A binder for this site had to suit a surface that is greasy in some places and charged in others, with the two kinds of patch sitting side by side. An oily side chain placed a little off would meet charge, and a charged one would be buried against oil. The target was an SH3 domain-containing protein from Anaerococcus, and the sequence shown may be only one domain of it. The binder was a nanobody, a single antibody domain that makes contact mainly through three loops, CDR1, CDR2 and CDR3. Every structure and every outcome below was computed by a structure prediction model; none was measured in an assay.

Target sequence: MTYNPQHIEIKENKKSKYIDEEVQINGLYETIEDAKMYSKADDSTAFDSLDKGSVVTILEEAEKGFVRVDYNGNQAYVKVSLLKGI
Starting binder sequence: QVQLQESGGGLVQAGGSLRLSCAASGRISKVPRMGWYRQAPGKERELVATISYHGYERYADSVRGRFTIARDNAKNTVYLQMNSLNPEDTAVYYCNALAVYEGSELPENYWGQGTQVTVSS

In silico complex, binder last:
């Protein structure tokens, strides 16, 4: 089938706050357990930790299962598998 | 604007119990976290307990086992059940909410005016 240039974007609502497979940019998430904070999307760069139940905003997806988040005005990378949507 | 209304403070004898309540009202889209802090005269404000949107609880060591935090997400209300009170629990207790004002993108912390809890020996 060839490309259809008439695109009508009927976007499904965002996944529920309990589904973590689709990242919502600028969405609010909380950690489901203690989570390391990384300075790069790289396991060797941990510099701090977020307690379970910490609230972050996802700013962008990154490689290797990381997302960049804002936590209280500070940015860091966190494993997306440890976040649950609010 | 977001407003926090506390209730349930007062005077109680050592060994007694009190239950604090705090409702967040106003144009609120989400309340990711609610909690209680306290401040005794001459001391810094300290965390007592917090509860996340999904129910993850955190307690100061000094109250663990005696205090229980709970929230009702439908009412944006947080409760603190305080049992086995002792005079060192005497303080002004402040409600805290991390909340998103409707139309805003970022959560901010809001505070109640405080309610006095006095535990006599």

Residues were numbered sequentially along each chain. On the target, Leu28, Val55 and Ile86 supplied the grease, Glu30, Asp51 and Asp70 negative charge, and Lys52 and Lys84 positive charge. In the starting pose, the binder's CDR1 and CDR2 covered Val55, Ile86 and Glu30, while CDR3 reached Leu28 and Val55. Each trial altered the working design, meaning the best one so far.

Trial 1: Leu106→Phe

This change fell in CDR3, where the binder's Leu106 made only marginal contact with the target's Thr57. If Leu106→Phe were made, binding of this binder to the target would probably be untouched, so the working design kept its leucine. The model did place Phe106 firmly against Thr57. The larger aromatic ring probably offered more surface, but that contact alone brought no predicted gain.

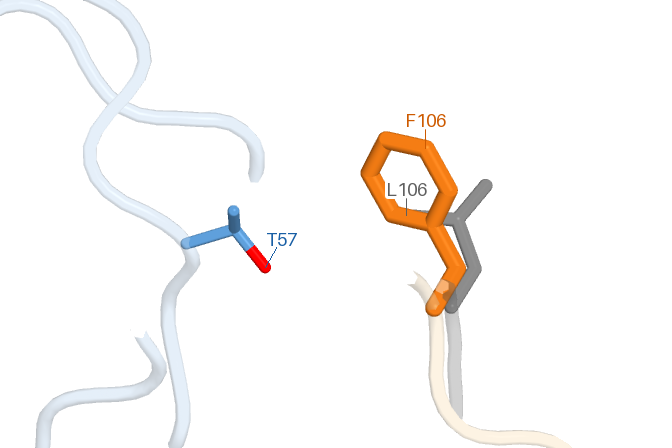
Leu106→Phe beside the target's Thr57, with the old side chain in gray, the new one in orange and the target in blue. The close-ups each come from a single predicted structure, whose polar contacts are dashed; the description keeps to bonds found in a majority of the models.

Trial 2: Pro32→Ile with Ser52→Thr

Two binder residues changed together. Pro32, in CDR1, had rested on the target's Val55 and Ile86; Ser52, in CDR2, had hydrogen-bonded to Glu30. Predicted annotation for the pair: affinity-reducing. It was not carried forward. The model settled on no trustworthy placement, so new contacts could not be read. Both replacements were bulkier than the originals, which may have mattered, but the trial could not say which one did the harm.

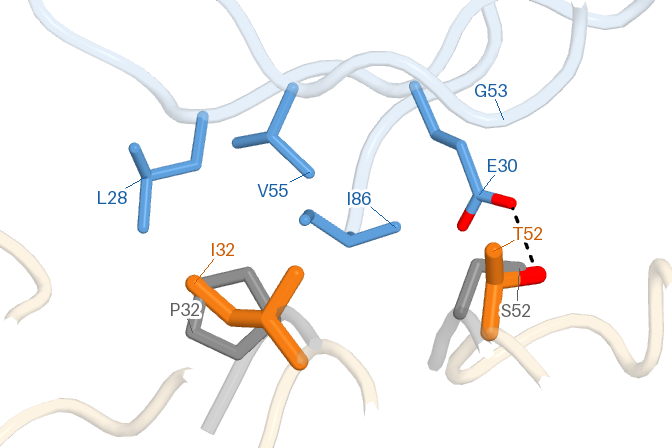
Pro32→Ile and Ser52→Thr, drawn with the target's Leu28, Glu30, Gly53, Val55 and Ile86.

Trial 3: Pro32→Met

Here the binder's Pro32 changed alone, again starting from its contacts with Val55 and Ile86. On this prediction, Pro32→Met would make binding weaker, and proline stayed. The pose was too uncertain to show where methionine went. Since methionine is also oily, greasiness was evidently not enough at this position; its longer, more flexible side chain may have been the difficulty.

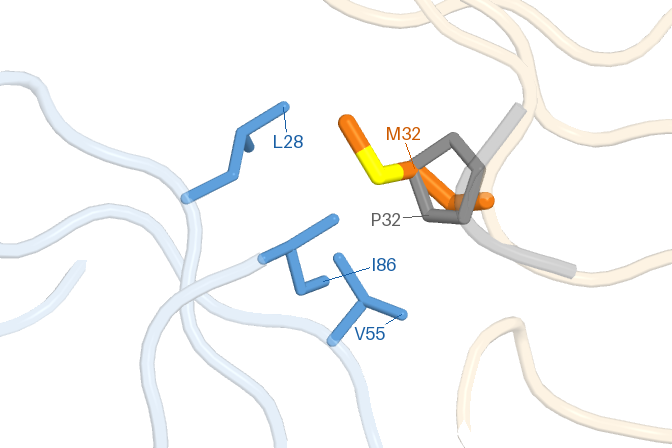
Pro32→Met, laid onto the earlier design's pose, near the target's Leu28, Val55 and Ile86.

Trial 4: Tyr53→Arg

The binder's Tyr53, in CDR2, lay against the target's Ile86. If Tyr53→Arg were made, binding of this binder to the target would probably be compromised, so the change was dropped. No reliable new contacts emerged. A likely reason is that arginine's charge was a poor replacement for an aromatic ring against an oily isoleucine.

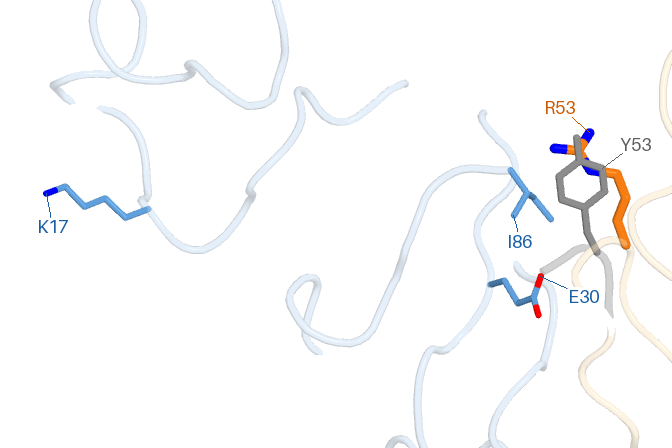
Tyr53→Arg, drawn with the target's Lys17, Glu30 and Ile86.

Trial 5: Glu105→Ile

Glu105 sat in the binder's CDR3 and held no lasting contact with the target. Predicted annotation for Glu105→Ile: affinity-enhancing. The change was carried forward, making Ile105 part of the working design. The new side chain packed against the target's Asn26. Nearby, the binder's Val100 now met Leu28, and Leu106 met Thr57 and Asp70. Replacing a charged side chain with an oily one probably helped this part of the loop settle onto the target.

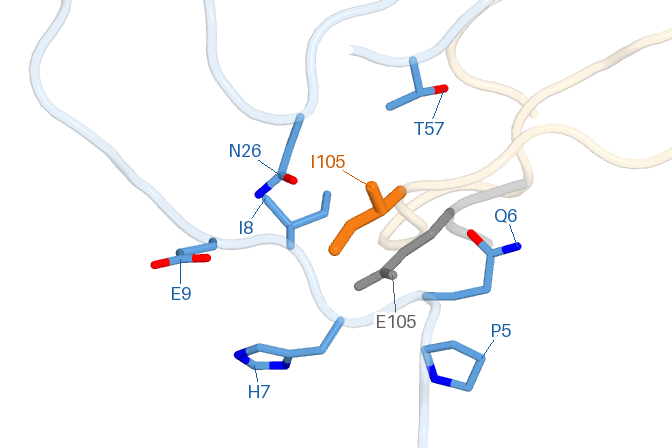
Glu105→Ile, with the target's Asn26 and Thr57 and the stretch from Pro5 to Glu9.

Trial 6: Leu106→Gln with Glu108→Asp

Both changes were in CDR3. The binder's Leu106 now packed on the target's Thr57 and Asp70, whereas Glu108 had no steady contact. On this prediction, Leu106→Gln with Glu108→Asp would make binding far weaker, and neither change was kept. The model gave no dependable pose. Swapping oily leucine for polar glutamine could have cost packing, but the two changes were never separated.

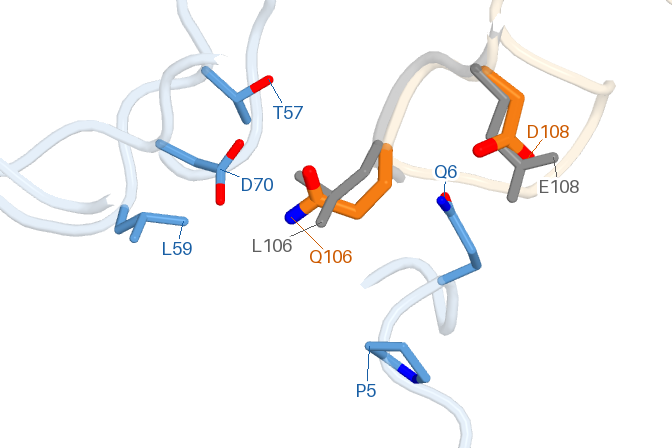
Leu106→Gln and Glu108→Asp, laid onto the earlier pose, near the target's Pro5, Gln6, Thr57, Leu59 and Asp70.

Trial 7: Ser52→Ile with Ile105→Pro

In CDR2, the binder's Ser52 hydrogen-bonded to the target's Glu30; in CDR3, Ile105 packed on Asn26. If Ser52→Ile and Ile105→Pro were made, binding of this binder to the target would probably be severely compromised. The working design kept both original residues. Again no contacts could be read with confidence. Isoleucine cannot make a side-chain hydrogen bond, which may explain part of the loss, but the share owed to proline remained unknown.

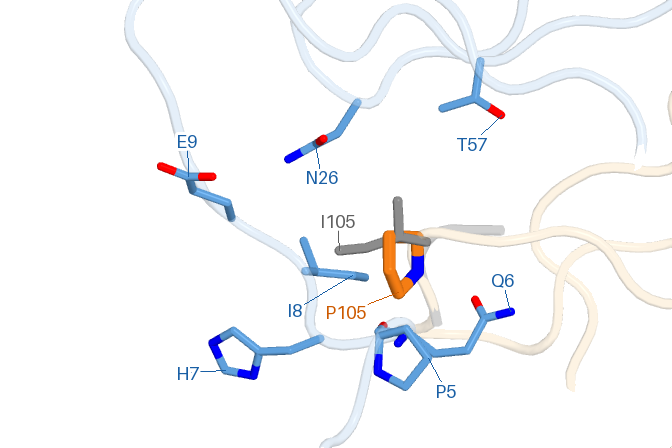
Ile105→Pro, laid onto the earlier pose, with the target's Asn26, Thr57 and the stretch from Pro5 to Glu9.

Trial 8: Tyr53→Gly

The binder's Tyr53 was tested again while resting on the target's Ile86. Predicted annotation for Tyr53→Gly: strongly affinity-reducing. Tyrosine was retained. The model could not place the variant securely. Glycine has no side chain with which to cover Ile86, so the loss of the aromatic ring was the probable cause.

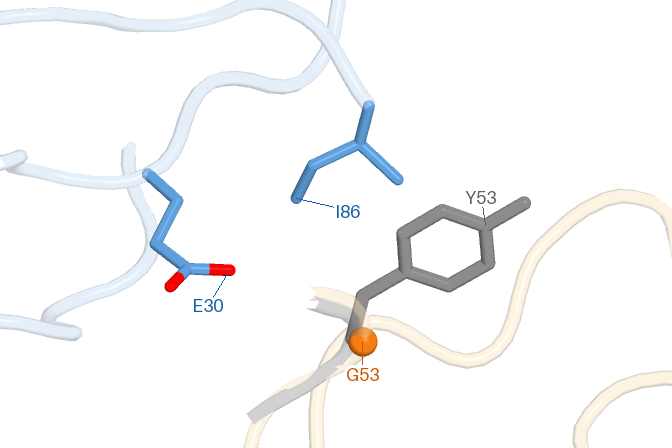
Tyr53→Gly, laid onto the earlier pose, beside the target's Glu30 and Ile86.

Trial 9: Gly103→Asp

Gly103, in the binder's CDR3, had no steady contact with the target. On this prediction, Gly103→Asp would make binding no different, and glycine stayed in the working design. Asp103 found no steady contact either, although Val100 lost its packing on the target's Leu28. The added charge probably remained clear of the interface.

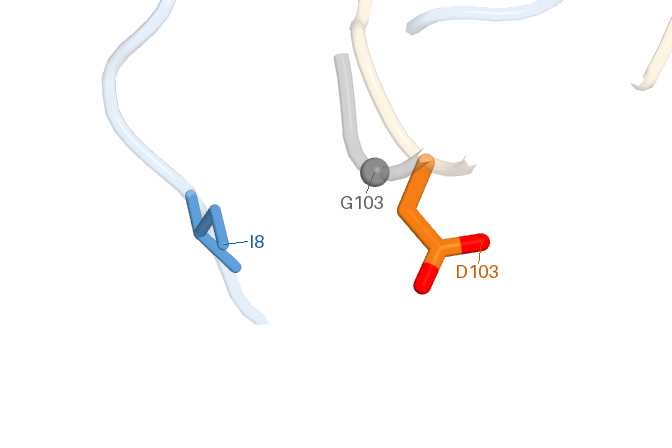
Gly103→Asp, drawn with the target's Ile8.

Trial 10: Lys30→Ile with Leu106→Phe

In CDR1, the binder's Lys30 packed on the target's Leu28 and Ile86 and its side chain hydrogen-bonded to the backbone of Ile86. In CDR3, Leu106 touched Thr57 and Asp70. If Lys30→Ile and Leu106→Phe were made, binding of this binder to the target would probably be improved, so both entered the working design. Ile30 kept the packing on Ile86, while Phe106 added Leu59 to its earlier contacts. The backbones of Tyr53 and Ile105 gained hydrogen bonds to Glu30 and Thr57. Two oilier or larger side chains may have suited the greasy surface, but the pair could not be divided.

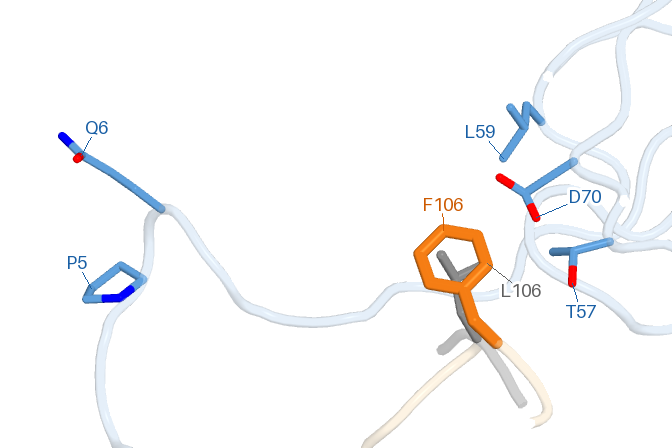
Leu106→Phe from this pair, near the target's Pro5, Gln6, Thr57, Leu59 and Asp70.

Trial 11: Leu98→Ile

The binder's Leu98, in CDR3, packed on the target's Val55. Predicted annotation for Leu98→Ile: strongly affinity-reducing. Leucine stayed. Ile98 had no steady contact, and Phe106 lost Thr57 and Leu59, though Tyr56 gained Ile32. The two residues are equally oily and close in size, so the different branching of isoleucine was a plausible cause.

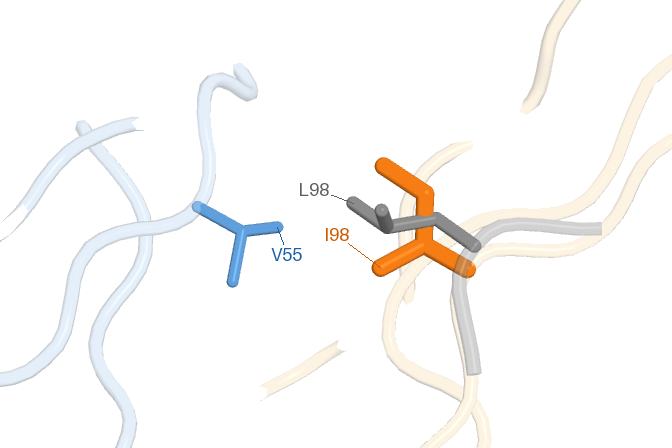
Leu98→Ile beside the target's Val55.

Trial 12: Ser52→Phe

The binder's Ser52, still hydrogen-bonded to the target's Glu30, now changed alone. On this prediction, Ser52→Phe would make binding far weaker, and serine was kept. No trustworthy contacts replaced the old one. Phenylalanine is much larger and its side chain cannot hydrogen-bond, and either property could have been to blame.

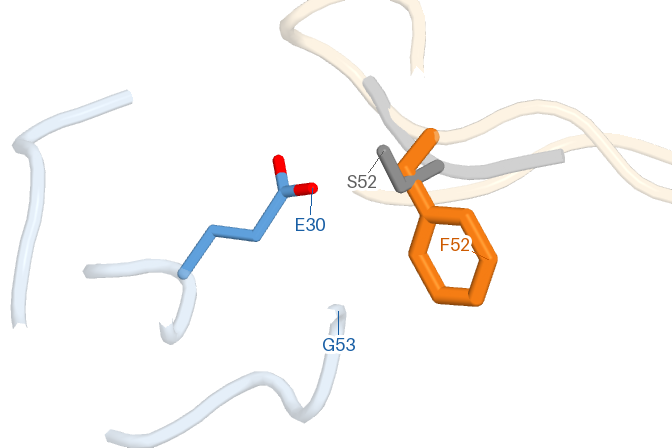
Ser52→Phe, drawn with the target's Glu30 and Gly53.

Trial 13: Pro32→Leu

The binder's Pro32 still packed on the target's Val55 and Ile86. If Pro32→Leu were made, binding of this binder to the target would probably be compromised, so proline remained. Leu32 kept both contacts, and Ser52 and Tyr56 gained packing on Gly53 and Ile32. However, Ile30 lost Ile86, and Ile105 lost both Asn26 and its backbone hydrogen bond to Thr57. The bulkier side chain may have disturbed its neighbors.

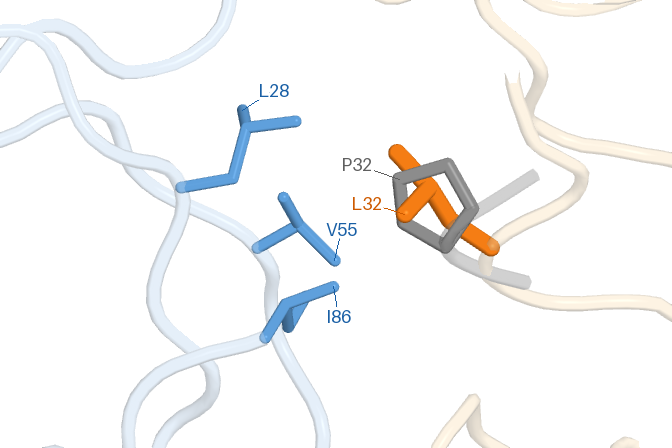
Pro32→Leu near the target's Leu28, Val55 and Ile86.

Trial 14: Ser52→Arg

Ser52 again began with its hydrogen bond to the target's Glu30. Predicted annotation for Ser52→Arg: strongly affinity-reducing. The working design was unchanged. Although arginine's positive charge was opposite to that of Glu30, the model found no convincing pose. Its size probably outweighed any attraction between the charges.

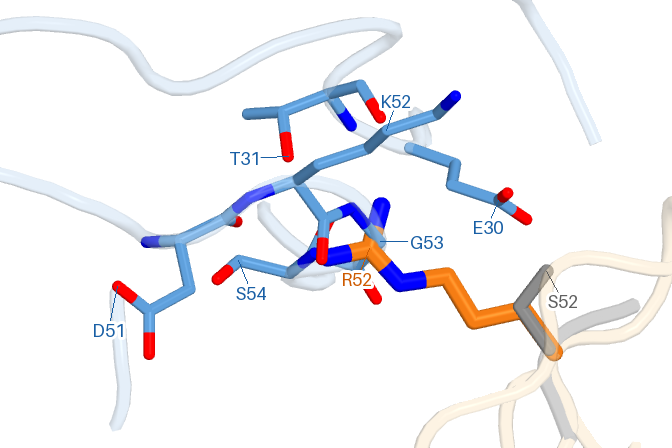
Ser52→Arg, laid onto the earlier pose, with the target's Glu30, Thr31, Asp51, Lys52, Gly53 and Ser54.

Trial 15: His54→Asn

In CDR2, the binder's His54 packed on the target's Glu30, Lys84 and Ile86. Its backbone hydrogen-bonded to Glu30, and its side chain to the backbone of Gly85. On this prediction, His54→Asn would make binding far weaker, and histidine was kept. Asn54 still packed on Glu30 and Lys84 and hydrogen-bonded to Glu30, but it lost Ile86 and Gly85; Tyr53 also lost its backbone bond to Glu30. The smaller side chain probably could not cover as much of the target.

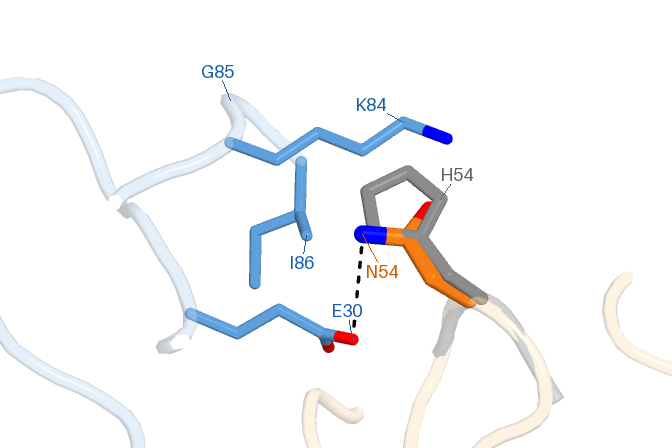
His54→Asn among the target's Glu30, Lys84, Gly85 and Ile86.

Trial 16: Pro32→Ala

Once more the binder's Pro32 began against the target's Val55 and Ile86. If Pro32→Ala were made, binding of this binder to the target would probably be improved, and Ala32 joined the working design. Alanine kept only Val55. Elsewhere, His54 lost its backbone bond to Glu30, and Arg58 its salt bridge with Asp51. The contact list therefore did not explain the gain; a smaller side chain may simply have fitted better.

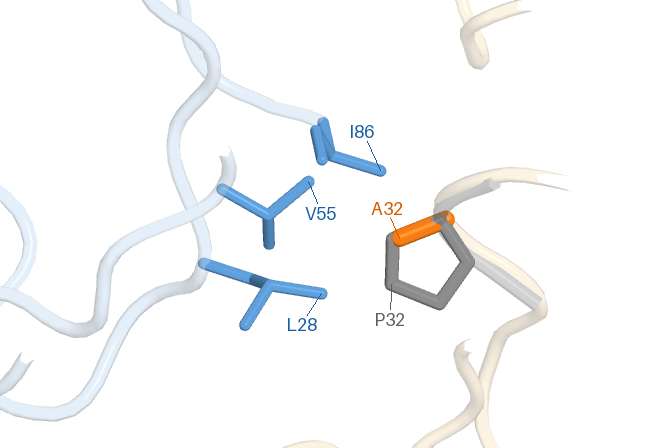
Pro32→Ala near the target's Leu28, Val55 and Ile86.

Trial 17: Arg33→Lys with Tyr101→Leu

The binder's Arg33, in CDR1, only grazed the target's Gly53 and Val55, and Tyr101, in CDR3, had no steady contact. Predicted annotation for the pair: affinity-neutral. Neither change was adopted. Lys33 hydrogen-bonded to the backbone of Gly53, while Leu101 remained without steady contact. His54 regained its backbone bond to Glu30, and Ile105 reached Glu9. These additions did not translate into a predicted gain.

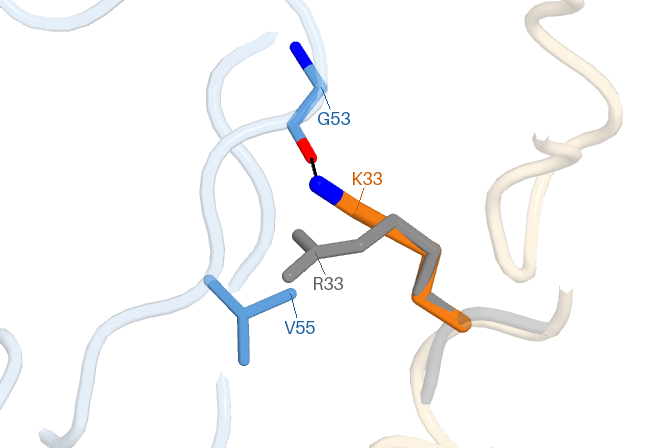
Arg33→Lys from this pair, with the old binder laid onto the new pose, beside the target's Gly53 and Val55.

Trial 18: Arg33→Lys

This trial isolated the CDR1 change, again starting from Arg33's slight contact with Gly53 and Val55. On this prediction, Arg33→Lys would make binding no different, so arginine stayed. Lys33 again bonded to the backbone of Gly53. His54 regained its backbone bond to Glu30, Arg58 packed on Asp51, and Ile105 gained Glu9 but lost Thr57. Both residues are positively charged, which may be why the exchange mattered so little.

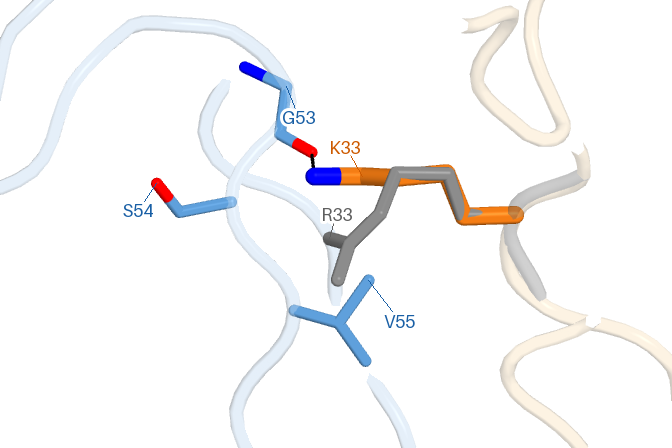
Arg33→Lys, with the old binder laid onto the new pose, near the target's Gly53, Ser54 and Val55.

The best design overall was the one reached in Trial 16, carrying Ile30, Ala32, Ile105 and Phe106. It was predicted to bind far better than the starting binder, with moderate confidence in its interface.

Final binder sequence: QVQLQESGGGLVQAGGSLRLSCAASGRISIVARMGWYRQAPGKERELVATISYHGYERYADSVRGRFTIARDNAKNTVYLQMNSLNPEDTAVYYCNALAVYEGSIFPENYWGQGTQVTVSS

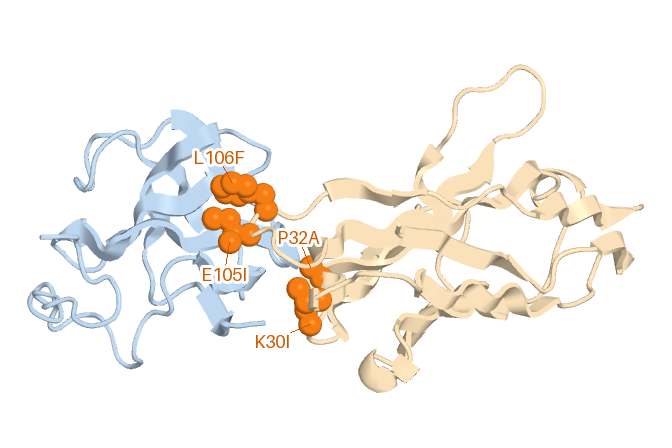
The whole final complex, with the target in pale blue, the binder in pale orange and the side chains that differ from the start as orange spheres.

What this target wanted from a binder

The predictions favored a small, hydroxyl-bearing serine at position 52, facing the target's Glu30. Phenylalanine and arginine each failed there alone, while threonine and isoleucine failed only in pairs. Beside it, they favored an aromatic tyrosine at 53 over Ile86, and a histidine at 54 spanning Glu30, Lys84, Gly85 and Ile86.

Near Val55, they favored leucine at 98, even over isoleucine, and a compact residue at 32. There alanine surpassed proline, whereas methionine and leucine did worse. Along the outer part of CDR3, an oily isoleucine at 105 was preferred to glutamate. Phenylalanine at 106 was neutral alone in the starting design and part of a gain when paired with Ile30, so the merit of each remained uncertain.

Positions 33 and 103 tolerated the changes tried, and offered little to gain. The predictions advised against bulk at 32 or 52, against losing the aromatic ring at 53, and against judging a change by its contacts alone: Ala32 touched less of the target and still ranked higher.